Student: The target is the dissimilatory-type sulfite reductase gamma subunit from Lawsonia intracellularis: MAEVIYKGKNFEVDEDGFLLNFENWGPEWVDYVKESEGISEVTDAHRKIIEFLQDYYKKNGIAPMVRIISKNTGYKLKEIYEFFPSGPGKGACRMAGLPKPTGCV

The starting binder is a nanobody, numbered sequentially along its chain: QVQLVETGGGLVQPGGSLKLSCAASGSISSFSWMGWYRQAPGKQRELVATMYSGGEPESEDSVKGRFTISRDNAKNTVYLQMNSLKPEDTAVYYCNAVRLLRGRREYWGQGTQVTVSS

Modelled complex:
């Protein structure tokens, strides 16, 4: 267990930087991941993918495969990688406040 | 600075098979994707297949069912298995890699010739 302090707020993270307690997810966490990924702006496209990921995880208990993200959001695989430079796992799932993915992402 | 080196091209008869290799000088897990493109004489370079960092393969419609991209992270190598080759598959095949994190960087290999002829 490690801690991230960002703009005065403390987040507990796992050894790979994934949020441990979803109740701490919010705009400050999104802004932190945006900065760490070098994303210039969190757009509607980012939010659409984040919301899909959170809903999918709530229903299924695992993160979706990137093709499922693509099918349900309408973005092509390369576009998803463009939005999240570290990919759907380390980039998108982490920004969404999900635990480290255990399946294909 | 990453170098990509393609191997495995050659002359093959219609219906035959080839397996192309693209060896990277560094870890391929750092790329957002790697892929294969081809360019026939007088034609534009076209995407053939993509391997995403999450392990998802994707073949373009023109080669779907015949060409399969795969990878070996331990060897820092991606492969293109080409089956049921046709004369229209004759082209120079190029390996490509894209890293997006901390600035977009794009890398290309020198290309390897594939010729499908009787």
């Amino acid at each position: 267990m490690a801690e991230v302090i960002y703009k005065g707020k403390n987040f507990e993270v796992d050894e790979d930087g994934f949020l441990l307690n979803f109740e701490n997810w919010g705009p400050e966490w999104v802004d932190y991941v945006k900065e760490s990924e070098g994303i210039s702006e969190v757009t509607d496209a980012h939010r659409k993918i984040i919301e899909f990921l959170q809903d999918y995880y709530k229903k299924n208990g695992i993160a979706p495969m990137v093709r499922i993200i693509s099918k349900n959001t309408g973005y092509k695989l390369k576009e998803i990688y463009e939005f999240f430079p570290s990919g759907p796992g380390k980039g998108a799932c982490r920004m969404a406040g999900l635990p480290k993915p255990t399946g294909c992402v | 600075q990453v170098q990509l080196v393609e191997t495995g091209g050659g002359l093959v008869q219609p219906g035959g098979s080839l397996k192309l290799s693209c060896a990277a000088s560094g870890s391929i897990s750092s790329f957002s994707w790697m892929g294969w493109y081809r360019q026939a004489p007088g034609k534009q370079r076209e995407l053939v297949a993509t391997m995403y960092s999450g392990g998802e393969p994707e073949s373009e419609d023109s080669v779907k069912g015949r060409f399969t991209i795969s990878r070996d992270n331990a060897k820092n190598t991606v492969y293109l298995q080409m089956n049921s080759l046709k004369p229209e598959d004759t082209a120079v095949y190029y390996c490509n890699a894209v890293r997006l994190l901390r600035g977009r960087r794009e890398y290309w290999g020198q290309g390897t010739q594939v010729t499908v002829s009787s």

What does the site look like?

Tutor: It centres on the target's helical residues L77, K78, Y81 and E82, with P85 in a nearby loop and E37, V66 and R67 also involved. The nanobody brings S32 and W33 from CDR1, several CDR2 residues including Y52, and L100, L101 and R104 from CDR3. W33 lies against the target's K78, Y81 and E82. Every structure here is computed rather than measured, as is every verdict on whether binding rises, falls or holds. Each step makes a substitution in the nanobody and compares it with the reference, the best design so far.

Student: In which direction does Y52L, in CDR2, push predicted binding?

Tutor: Sharply downward. The tyrosine rests against the target's L77, K78 and Y81, whereas leucine keeps L77 and Y81 but loses K78. A broad aromatic ring can lie along a lysine's hydrocarbon stem while touching its neighbours, and leucine probably cannot span that surface.

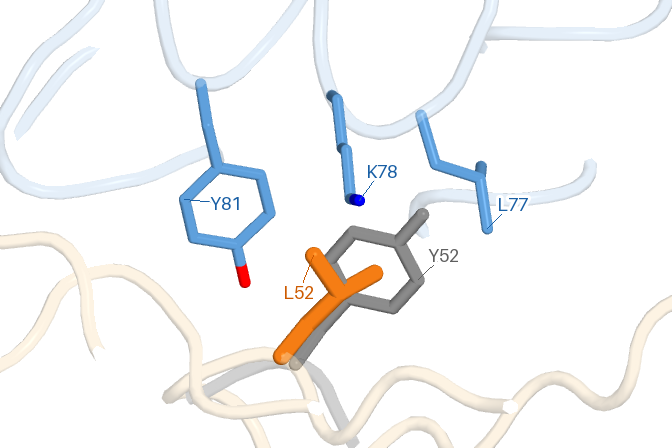
Y52L is shown near the target's L77, K78 and Y81, with the old side chain gray, the new one orange and target residues blue. In every panel, a dashed line is a polar contact in that particular model; some don't hold up in repeat predictions, and the text doesn't count them.

Student: Does the S53V variant, changed one position along, bind more tightly than the reference?

Tutor: No, predicted binding is weaker. Serine only grazes the target's Y81, while valine sits against it. Extra contact need not help: a branched side chain may crowd this spot or strain the loop.

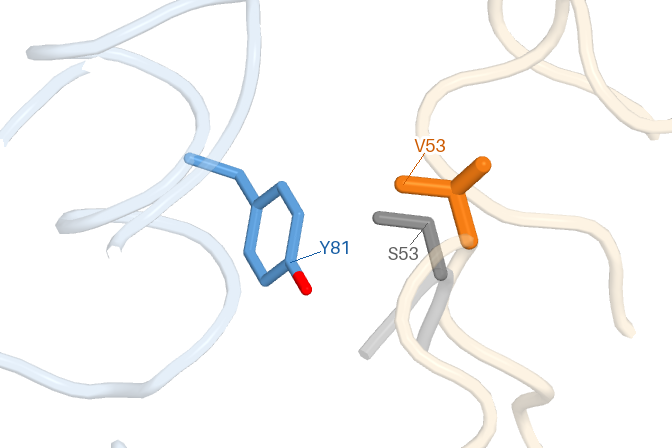
S53V is shown beside the target's Y81.

Student: How does E58F, at the far end of CDR2, stack up against the reference?

Tutor: Behind it in predicted binding. Glutamate brushes the target's R67 and L77, and phenylalanine brushes only R67. The nanobody's T50 also loses its hydrogen bond to the target's K78. The ring seems to find no useful surface while unsettling a neighbour.

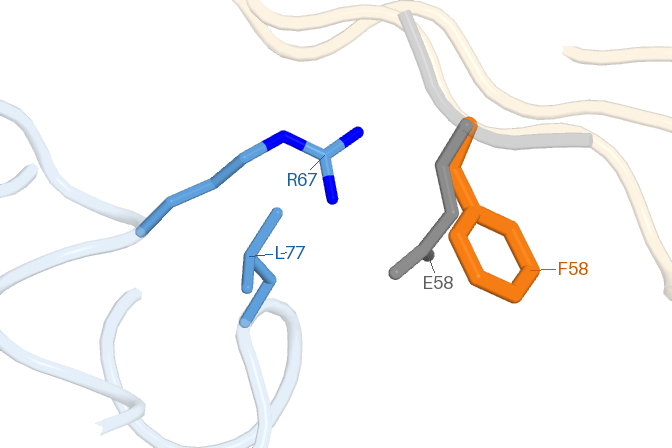
E58F is shown with the target's R67 and L77.

Student: Is L100V, in CDR3, predicted to bind more strongly?

Tutor: Yes, it appears to, and it becomes the reference. Leucine touches the target's Y81, E82 and P85; valine keeps E82 and P85. The nanobody's S32 trades its hydrogen bond to the P85 backbone for contact with Y81, and its R104 settles against E82. A shorter nonpolar side chain may let the surrounding residues fit more closely.

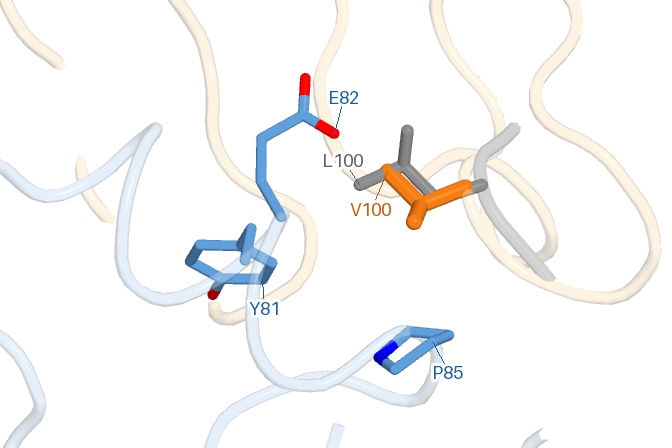
L100V is shown with the target's Y81, E82 and P85.

Student: Does P57L, back in CDR2, weaken the interaction?

Tutor: No, the modelled interaction tightens, so the reference is now L100V+P57L. Either residue uses its backbone to hydrogen-bond with the target's R67. What changes is that the nanobody's E58 now leans on the target's L77. Removing proline's backbone constraint may let this stretch settle better.

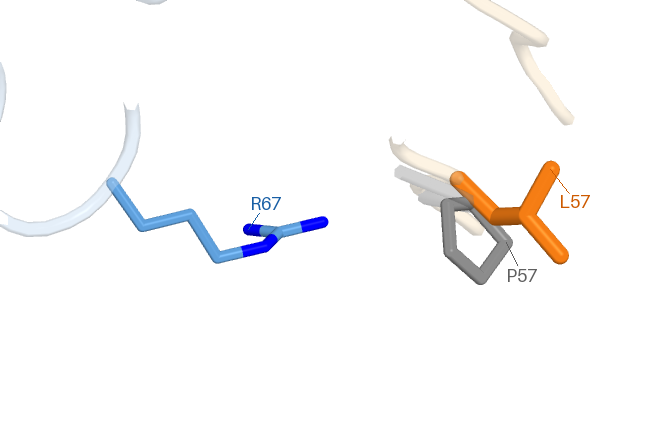
P57L is shown near the target's R67.

Student: Tell me if R99S, in CDR3, compromises binding.

Tutor: Yes, predicted binding is compromised. Neither arginine nor serine has a lasting contact with the target, so the contacts don't explain it. Arginine might support the loop's shape or contribute through its charge at a distance.

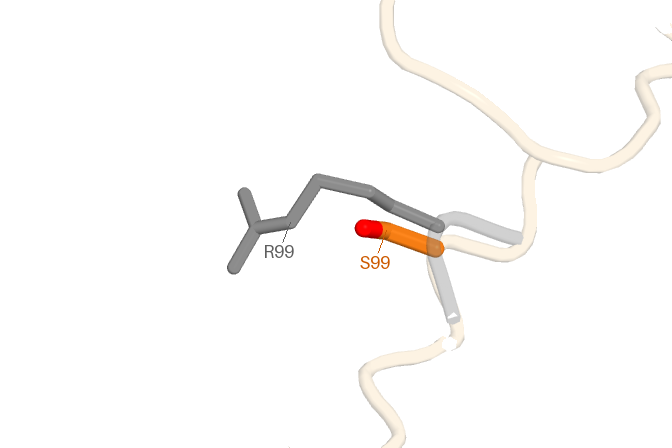
R99S is shown with no target residue close enough to draw.

Student: Which way does T50E, at the start of CDR2, move predicted binding?

Tutor: Downward. Threonine both hydrogen-bonds to the target's K78 and nestles against it. Glutamate replaces that with a salt bridge, and the nanobody's E56 gains one with the target's R67. The charge pairs look attractive, but perhaps they don't repay the lost snug fit and the cost of stripping water from a carboxylate.

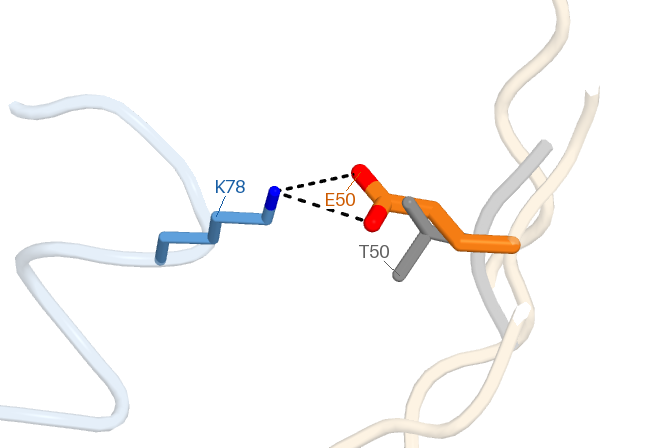
T50E is shown beside the target's K78.

Student: Does the S53G variant hold the target more tightly than the reference?

Tutor: No, computed binding is essentially unchanged, and serine stays. Glycine skims the target's Y81 just as serine does. Taken with valine's result, this suggests that the hydroxyl adds little and that being small is what matters.

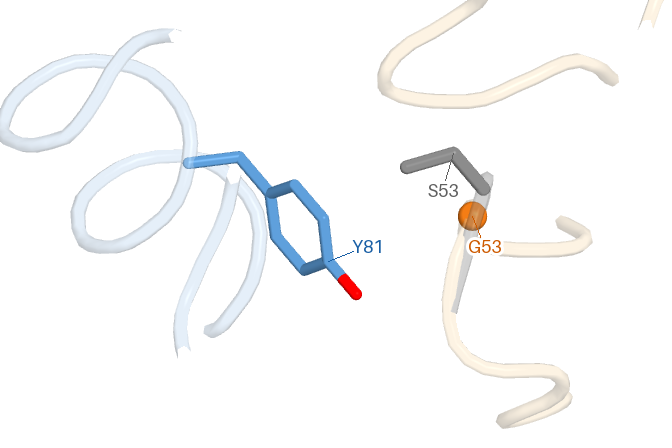
S53G is shown near the target's Y81.

Student: How does V100T compare with the reference?

Tutor: It falls behind in predicted binding. Threonine keeps valine's contacts with the target's E82 and P85 and adds a hydrogen bond to the Y81 backbone, while the nanobody's S32 regains its bond to the P85 backbone. Since the two side chains are similar in shape, the likely problem is polarity: a partly buried hydroxyl may cost more than those bonds return.

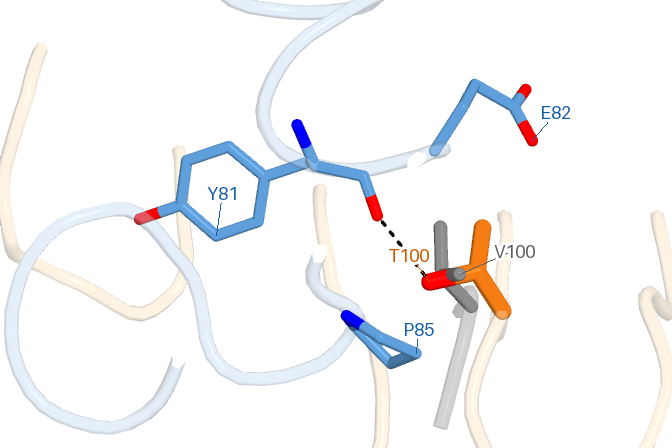
V100T is shown with the target's Y81, E82 and P85.

Student: Is the L101P variant, also in CDR3, predicted to bind more strongly?

Tutor: No, it appears comparable and isn't carried forward. Leucine touches the target's E37 and P85, proline only P85. The nanobody's R102 gains hydrogen bonds to the target's backbone at E35 and G38, and its E56 shifts from the target's V66 to Y81. Meanwhile S32 loses contact with Y81, and T50 no longer nestles against K78. Gains and losses seem to cancel.

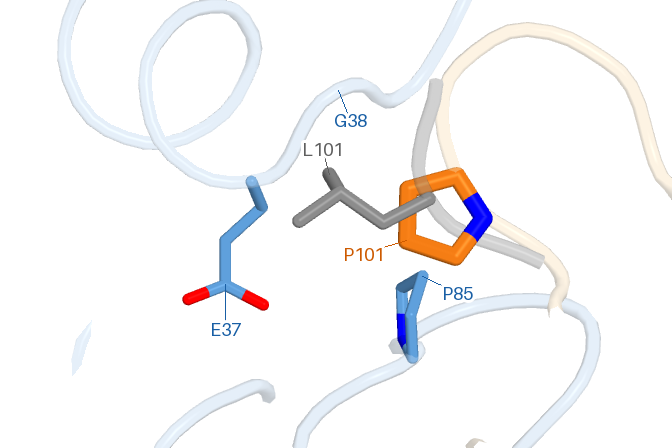
L101P is shown with the target's E37, G38 and P85, the old binder laid onto the new pose.

Student: Does E58Q loosen the interaction?

Tutor: No, the predicted interaction is essentially unaffected, and glutamate stays. In the current reference it forms a salt bridge with the target's R67 and touches L77. Glutamine keeps only the L77 contact. The charge therefore seems dispensable, and a slim polar side chain appears to fit better than the earlier phenylalanine.

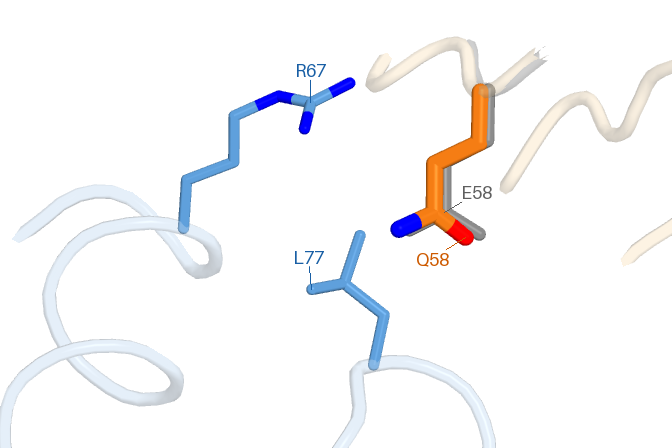
E58Q is shown with the target's R67 and L77.

Student: Tell me whether Y52K compromises binding.

Tutor: Yes, predicted binding drops heavily. Tyrosine covers the target's L77, K78 and Y81, but the lysine variant cannot be placed reliably, so its contacts are unknown. Losing the ring and putting a positive charge near K78 are both plausible causes.

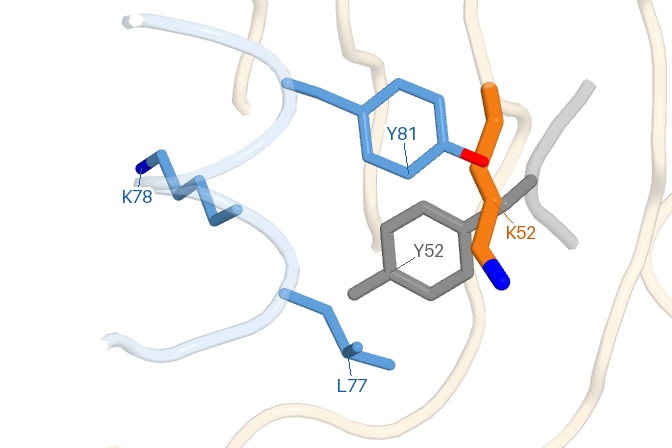
Y52K is shown with the target's L77, K78 and Y81.

Student: In which direction does Y52S push predicted binding?

Tutor: Steeply downward. Serine touches and hydrogen-bonds to the target's Y81 but reaches neither L77 nor K78. The nanobody's E58 leaves L77 and forms a salt bridge with K78. Those polar links apparently cannot replace the surface that the ring covers.

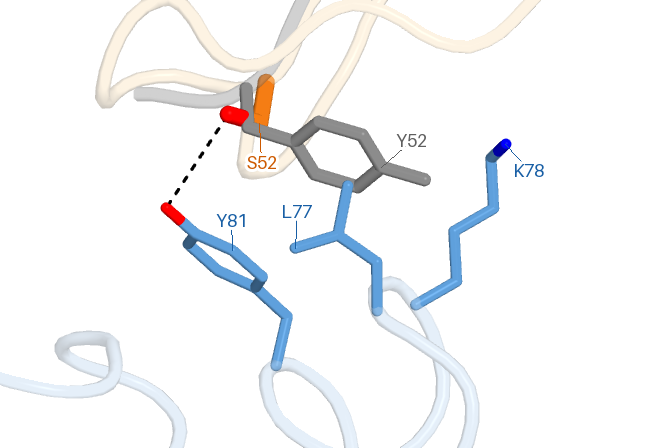
Y52S is shown with the target's L77, K78 and Y81.

Student: Does the Y52D variant bind more tightly than the reference?

Tutor: No, predicted binding is far weaker, and the placement is too uncertain to read contacts from. Aspartate could in principle pair with the target's K78, but it lacks tyrosine's broad face. With nonpolar, small polar, positive and negative replacements all faring badly, the missing ring is the simplest shared explanation.

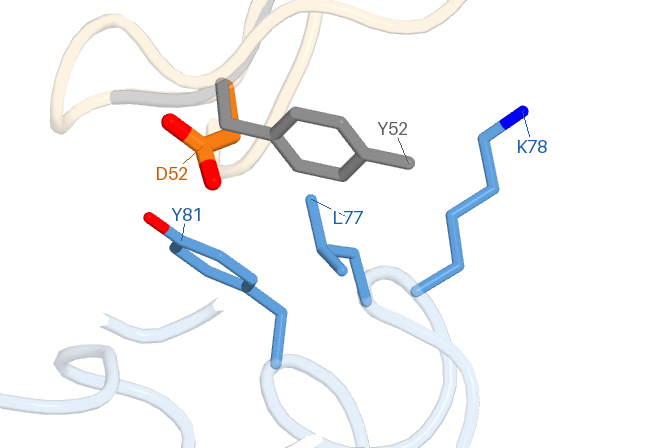
Y52D is shown with the target's L77, K78 and Y81, the variant laid onto the earlier design's pose.

Student: Where does R104H, in CDR3, stand against the reference?

Tutor: Behind it in modelled binding. Arginine lies against the target's E82 and forms a salt bridge with it, while histidine offers just a hydrogen bond. Being shorter and mostly uncharged, histidine is probably a poorer partner for that carboxylate.

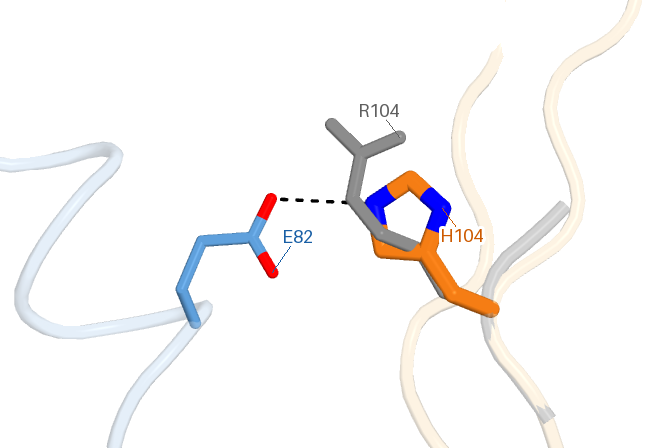
R104H is shown beside the target's E82.

Student: Is L101G predicted to bind the target more strongly?

Tutor: Yes, it appears to, and it joins the reference. Leucine rests against the target's E37 and P85, whereas glycine only skirts E37, G38 and P85. Around it, the nanobody's R102 hydrogen-bonds to the target's S36 backbone, S32 swaps its Y81 contact for a bond to the P85 backbone, and E56 meets Y81. T50 lets go of K78 altogether. Proline also brought R102 to the target's backbone, but without a net gain, so glycine's flexibility may allow a more comfortable rearrangement.

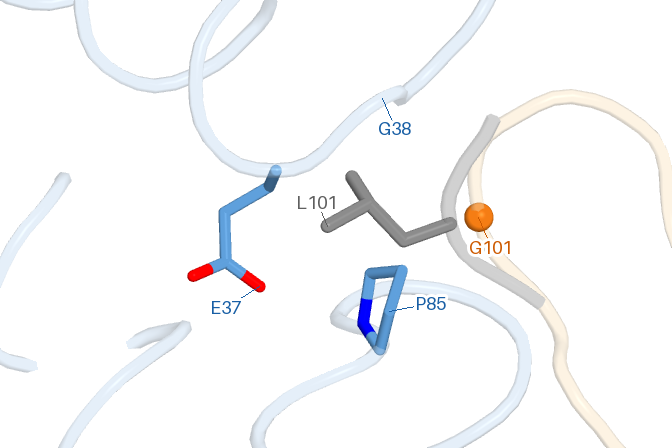
L101G is shown with the target's E37, G38 and P85, the old binder laid onto the new pose.

Student: Does S32N, in CDR1, weaken the interaction?

Tutor: Yes, the predicted interaction weakens, so serine stays. Both residues hydrogen-bond to the backbone of the target's P85, and asparagine also presses against that proline. The contacts alone don't account for the decline, though the larger amide may be cramped.

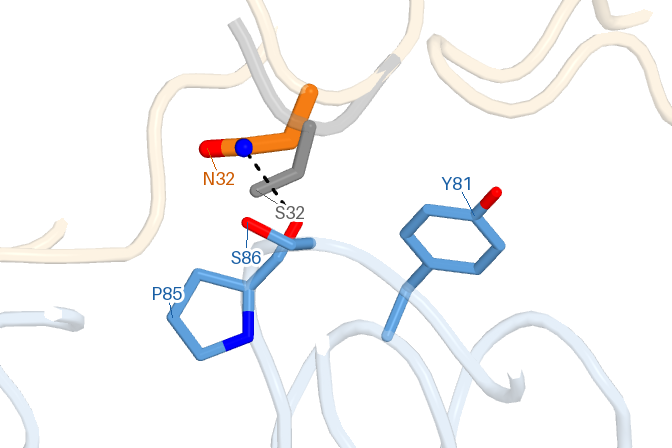
S32N is shown with the target's Y81, P85 and S86.

Student: Which design comes out best overall?

Tutor: P57L+L100V+L101G, which is predicted to bind far better than the starting nanobody and has a confidently modelled interface. Its sequence is: QVQLVETGGGLVQPGGSLKLSCAASGSISSFSWMGWYRQAPGKQRELVATMYSGGELESEDSVKGRFTISRDNAKNTVYLQMNSLKPEDTAVYYCNAVRVGRGRREYWGQGTQVTVSS

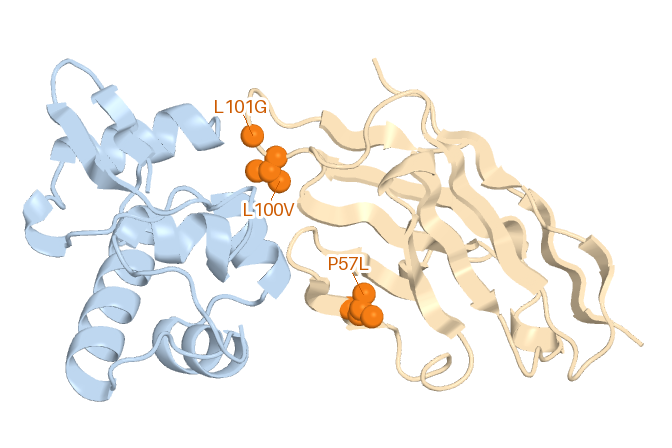
The whole final complex is shown with the target pale blue, the binder pale orange and the side chains that differ from the start as orange spheres.

Student: So what does this target want from a binder?

Tutor: The predictions favor aromatic cover for the target's helical patch. The nanobody's Y52 spans L77, K78 and Y81, and every replacement tried is very costly. W33 lies across K78, Y81 and E82, though no substitution tests it. Nearby, the nanobody's G54 backbone and E56 hydrogen-bond to Y81.

In CDR3, they favor a compact nonpolar valine at 100 against the target's E82 and P85, and arginine at 104 to pair with E82. Glycine at 101 is preferred, with R102 reaching the target's backbone at S36 and G38. Elsewhere on the nanobody, they favor serine at 32 bonding to the target's P85 backbone, a small residue at 53 and glutamate or glutamine at 58. Leucine at 57 and arginine at 99 are also preferred, probably for indirect reasons.

They argue against losing the ring at 52, adding bulk at 32, 53 or 58, placing glutamate at 50, making 100 polar, or trading arginine for histidine at 104. An added hydrogen bond or salt bridge often accompanies weaker predicted binding here, so judge each side chain by how well it fits its surroundings.